Biochemist: A leucine on a loop, next to a glycine, offers a greasy handle on Corynebacterium 5-formyltetrahydrofolate cyclo-ligase, the target of this 63-residue minibinder.

The target sequence is MPSSSDIKEQLRTRLLRARRGLSAEKRAEWTTALREQLEPELAGVSSVAAYWPLGSEPGGADFIPWLSRRVDRVLLPITCGNGVLNWAEYKGTHSMQPGQLGISEPAGPRFDSRVLCGCDLILAPAIAIDAAGNRLGKGGGYYDRALSLVPRNHPAVLAMVYPTEFLDSIPAGSHDRRVEAVVTAAGIHRFSS

The starting binder is SLEELEAVLRKQFKFGADDADFEQYKKNLRQLGYSEEDIAYLTAVFAQLKKEDAEENGIDPNQ

The predicted pose of the binder on its target:
Amino acid sequence: MPSSSDIKEQLRTRLLRARRGLSAEKRAEWTTALREQLEPELAGVSSVAAYWPLGSEPGGADFIPWLSRRVDRVLLPITCGNGVLNWAEYKGTHSMQPGQLGISEPAGPRFDSRVLCGCDLILAPAIAIDAAGNRLGKGGGYYDRALSLVPRNHPAVLAMVYPTEFLDSIPAGSHDRRVEAVVTAAGIHRFSS
Amino acid sequence: SLEELEAVLRKQFKFGADDADFEQYKKNLRQLGYSEEDIAYLTAVFAQLKKEDAEENGIDPNQ
């Protein structure tokens, strides 16, 4: 019998390859629609913890500048190794610098993941989301560790995926932090507690 | 270390990064003081990852 870990890795591989195969035209279409779905969720939101999407990821390459014009404060992750994320405030593209692993990060004061509990909203990366709100990440455990500190709806955790990545079911541990909503080009789905 | 950087390509950049992402990654590595030899090695790793992805999906890696 394949293990839960094997099933997840097979699923990651399949879905990530499909992302790479999306045409630039389709990716742009879905990015525009996704941002239209997300924008009302930002009304009244002051601080957001988010991430900077890679080119194939939902949201598009200029997502953080787009977000920063719509909220007061954006926190971005700093990859520290060993599954640990710290956070720093985005203060414009000029404030971005190389992190120790070559991944761009904001300059300035660092906060551990407890800072997430003070945000109004968290946007978490995902390869897929299932009908129960379980999240499939990249497999490094970074967001699983960070989100374990965040009680349900305090703040809400939203994920952005392409429409084909909202699945019926994903293997999940009983203590994994579920998301409160998934945003796609097709709409927003909110999960019941 | 070079091993940690290769792991970034294989785990975090896998299938998600486009050529522009990798150009920024190389710029970052130069600012961190990595040699052009190290960067050339990582460039070959990234090119191989794109080739493997394209072959499994039927996508030409040069498109």

How do they meet?

Structural biologist: Every structure and binding effect here is computed, with nothing measured at the bench. That leucine, target L101, lies against binder helix 1. Helix 2 covers target P98 and G102, the loop between these helices hydrogen-bonds to target S56, and helix 3 offers acids to target R17 and R20.

Biochemist: What comes of the first round of binder substitutions, G16T, Y25T and N28L?

Structural biologist: They are predicted to impair binding severely, leaving no reliable pose. G16 loses its backbone freedom, Y25 the hydroxyl that can bond to target L101's backbone, and N28 the amide serving target G102 and S104. Any could be responsible. The start remains the incumbent, our best so far.

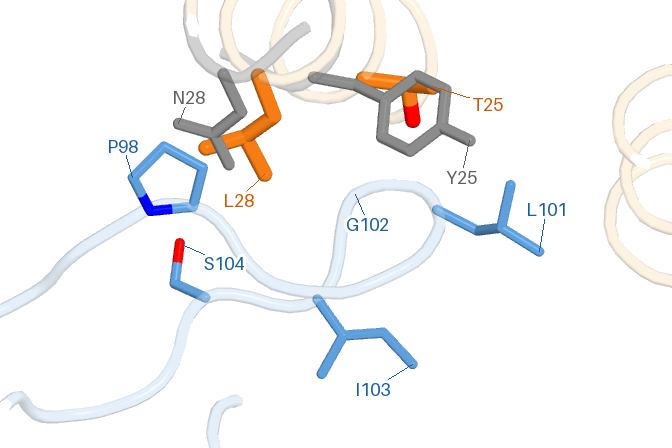
N28L and Y25T near target P98, L101, G102 and S104, with old side chains gray, new ones orange and target residues blue. These views use one predicted model apiece and draw its polar contacts as dashes; the description keeps to bonds found in a majority of the models.

Biochemist: And E4K, Q31A and E56A?

Structural biologist: Predicted binding hardly moves, so the incumbent stays. K4 still touches target L101, while the alanines nearly let go of target P98 and R17. The lost salt bridge to R17 seems dispensable here.

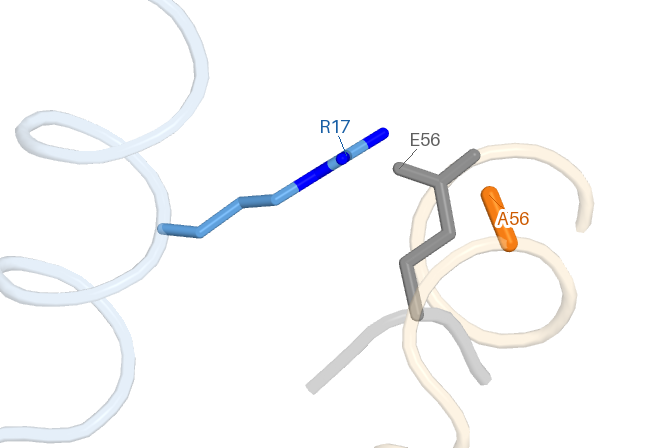
E56A beside target R17.

Biochemist: What about V8M, G16S and N28S?

Structural biologist: Binding is predicted to be greatly impaired, and the binder cannot be placed confidently. V8 normally rests against target L101 and I103. Serine may be too short to replace N28's hydrogen bonds, but the effects are inseparable.

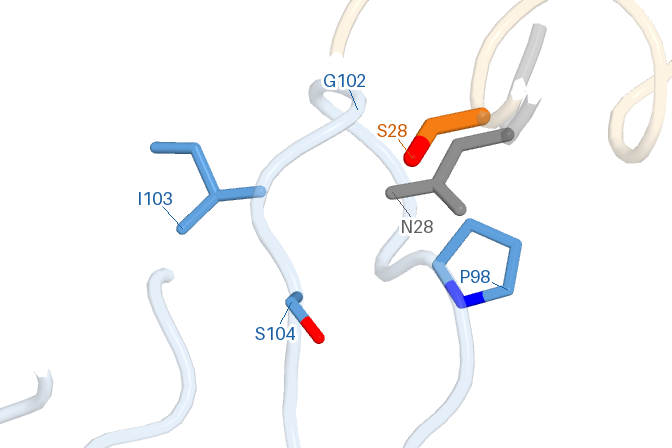
N28S near target P98, G102 and S104.

Biochemist: Q12L, F13E and A17L?

Structural biologist: The prediction is essentially level, and nothing is kept. Hydrogen bonds to target K138 and R20 give way to leucine contacts with target I103 and L54. Binder L17 may compensate for F13 leaving that same L54.

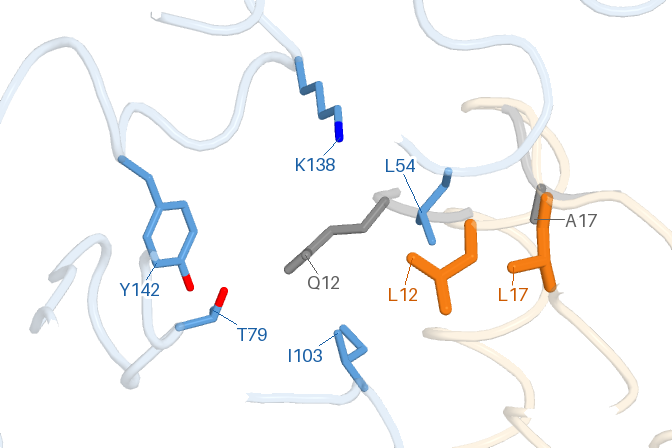
Q12L and A17L among target L54, I103 and K138.

Biochemist: What does L5I do alone?

Structural biologist: It leaves predicted binding about the same and is not adopted. Either hydrophobic side chain can lean on target L101.

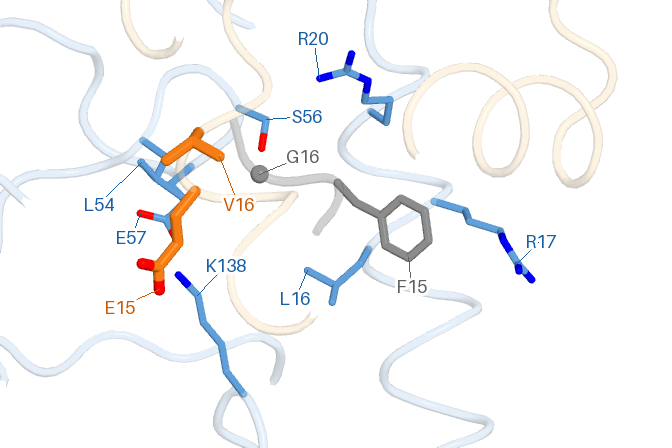
F15E and G16V, laid onto the earlier pose, near target L16, R17 and S56.

Biochemist: Before moving on from L5I, what about the preceding round, F15E, G16V and E56Q?

Structural biologist: That trio is predicted to impair binding sharply, with no dependable pose. A charge replaces the ring lying against target L16 and R17, valine may crowd the loop at target S56, and glutamine cannot form E56's salt bridge. It is discarded, so L5I is also made on the start. There, binder I59 picks up target R17, while F13 and A17 lose their hold on target L54 and R20, apparently an even trade.

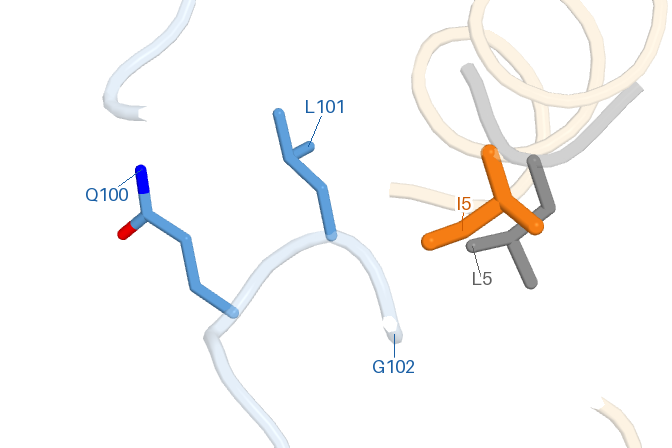
L5I beside target Q100, L101 and G102.

Biochemist: And L5I together with Q12V and D21L?

Structural biologist: This combination is predicted to impair binding. L21 still meets target L54 but cannot make aspartate's hydrogen bond to target G55. Position 12 loses its bond to target K138, and G16 detaches from target S56. Since L5I alone is neutral, suspicion falls on the other two.

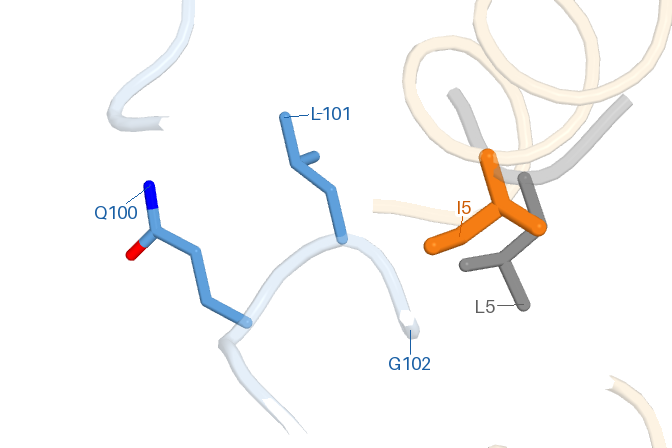
L5I with target L101 and its neighbours.

Biochemist: How does E56P fare?

Structural biologist: It is predicted to improve binding and becomes the incumbent. The salt bridge to target R17 disappears, while binder E55 gains a backbone hydrogen bond to that arginine. Proline may reshape the end of helix 3, though the contacts don't fully explain the gain.

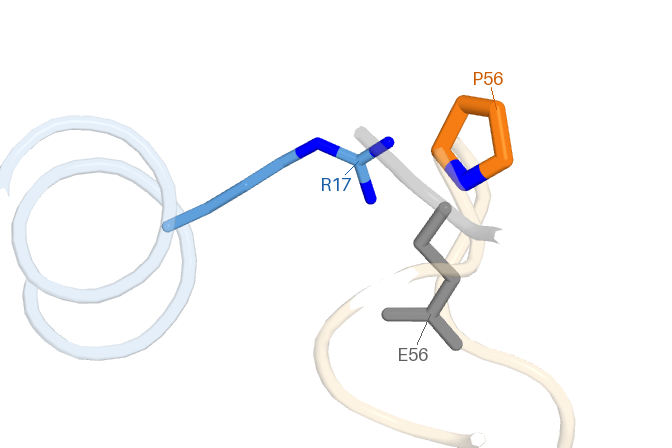
E56P beside target R17.

Biochemist: From there, F15I, D18L and P56F?

Structural biologist: A large impairment is predicted, without a trustworthy pose. D18 and P56 only graze the target, so losing F15's ring against target L16 is a plausible cause, though not an isolated one.

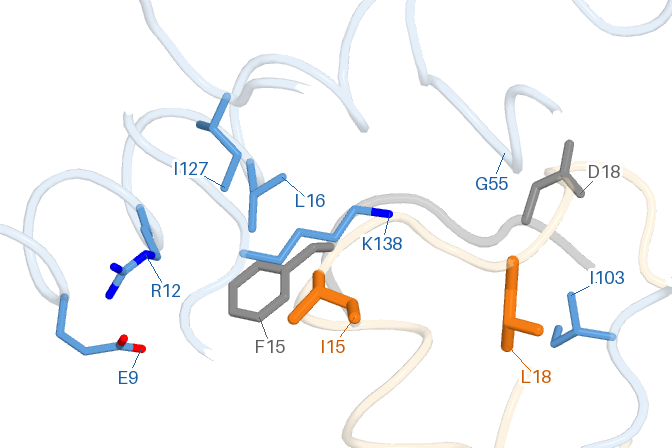
F15I and D18L near target L16, G55, I127 and K138.

Biochemist: L5K with G16K?

Structural biologist: These are predicted to impair binding heavily, and no convincing complex emerges. One lysine brings charge to the contact with target L101; the other adds bulk where the binder's backbone pairs with target G55 and S56.

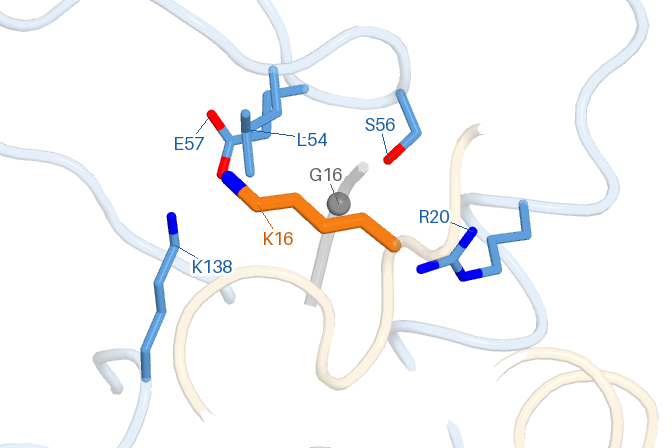
G16K, laid onto the earlier pose, near target L54, S56 and E57.

Biochemist: What about K14L, A17S and A54Q?

Structural biologist: Predicted binding is badly impaired. Position 14 shifts from skimming target R20 to touching target I103, position 17 loses its bond to R20, and G16 loses target S56. Binder position 54 has no steady contact either way. The pattern suggests a displaced binder.

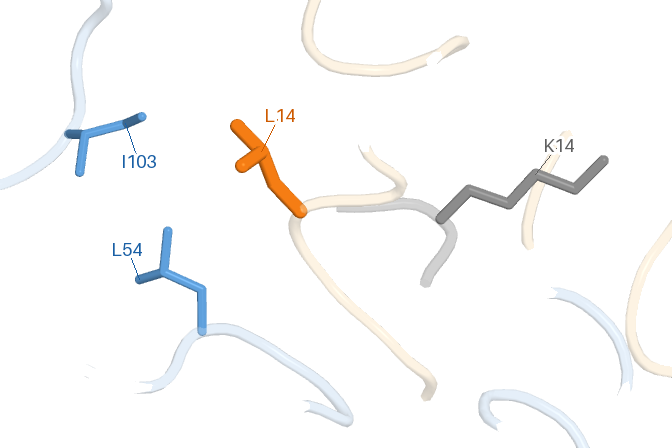
K14L near target L54 and I103, with the old binder laid onto the new pose.

Biochemist: E4W and Q31Y?

Structural biologist: The pair is predicted to improve binding, and both carry forward. The rings keep the old partners, target L101 and P98 respectively, perhaps covering them better. Elsewhere, K14 gains a salt bridge with target E9 and contact with target L16, while F13 reaches target R20 as A17 releases it.

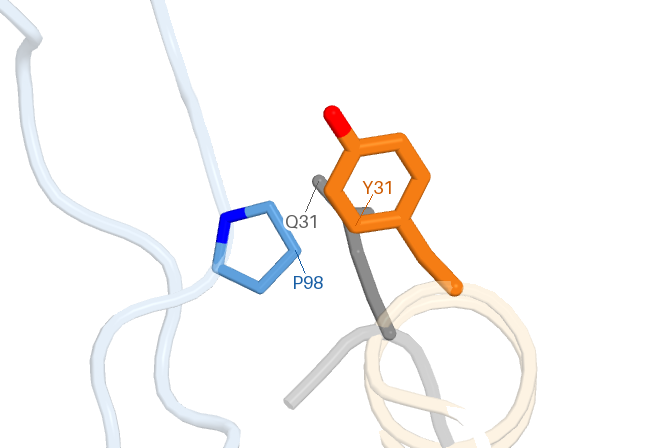
Q31Y beside target P98.

Biochemist: Then Y25W, with the reversions Y31Q and P56E?

Structural biologist: Together they are predicted to improve binding, giving a new incumbent. W25 preserves tyrosine's hydrogen bond to target L101's backbone and its contact with target G102, where the absent side chain may suit a broader ring. Q31 still touches target P98, and E56 regains its salt bridge to target R17, so the credit cannot be assigned.

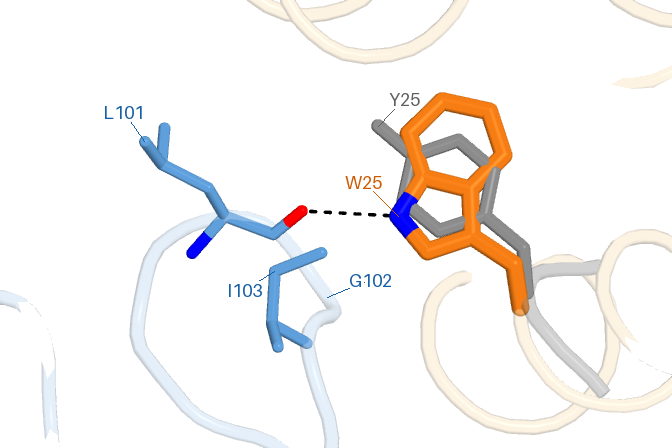
Y25W near target L101, G102 and I103.

Biochemist: K14P, A54K and N57S?

Structural biologist: They are predicted to impair binding drastically, leaving the pose uncertain. Proline removes the charge paired with target E9 and may distort helix 1, while serine shortens a side chain that reaches target R17.

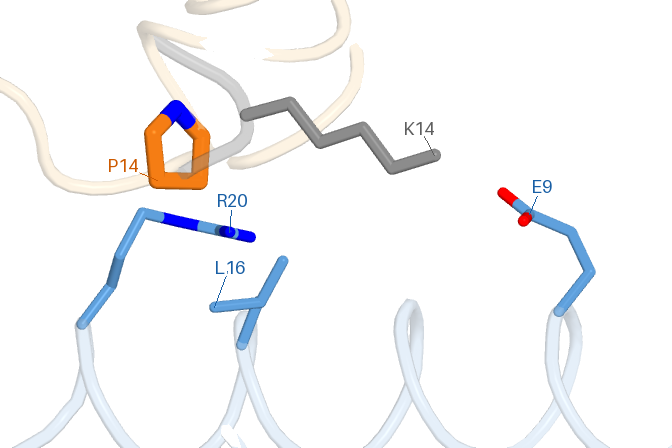
K14P near target E9, L16 and R20.

Biochemist: F13A and D21S?

Structural biologist: Severe impairment is predicted, with no settled placement. Alanine strips away the ring against target R20, and serine may fall short of D21's partners, target L54 and G55.

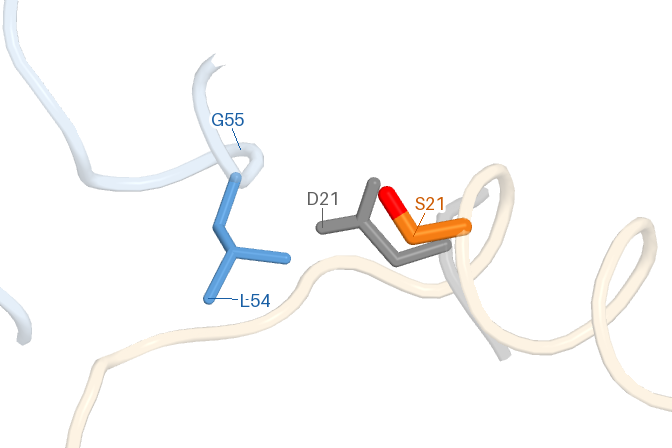
D21S, laid onto the earlier pose, beside target L54 and G55.

Biochemist: And G16Y with N57G?

Structural biologist: Binding is predicted to be strongly impaired. Tyrosine retains the bonds to target S56 and adds contacts with target L16, L54, E57 and K138. However, Q12, F13 and K14 lose target I103, R20 and E9 respectively, and G57 scarcely reaches target R17. Accommodating the ring may dislodge helix 1.

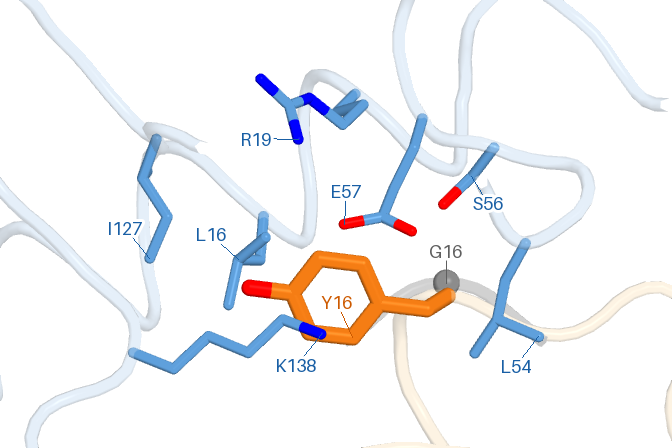
G16Y among target L16, L54, S56, E57 and K138.

Biochemist: Which design is best overall?

Structural biologist: The one retaining just E4W and Y25W, predicted to bind far better than the start, with a confidently modelled interface. W4 is not among its steady contacts, so that residue's role is unclear.

Its sequence is SLEWLEAVLRKQFKFGADDADFEQWKKNLRQLGYSEEDIAYLTAVFAQLKKEDAEENGIDPNQ

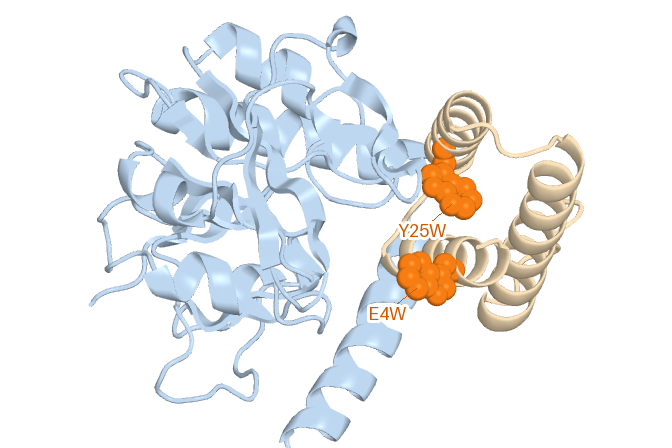
The final complex, with the target pale blue, the binder pale orange, and the E4W and Y25W side chains as orange spheres.

Biochemist: So what does this target want?

Structural biologist: The predictions favor glycine at binder position 16, pairing with the backbone of target G55 and S56, and F15's ring against target L16, I127 and K138. They favor hydrogen-bonding D21 and N28, hydrophobic positions 5 and 8 around target L101, and an aromatic hydrogen-bond donor at 25 over target G102. K14 and D53 complement target E9 and R20, whereas positions 4, 31 and 56 tolerate variety. Avoid replacing G16, K14 or F15, or trading away the polar groups of D21 and N28: every such round is predicted to impair binding, although none isolates a single substitution.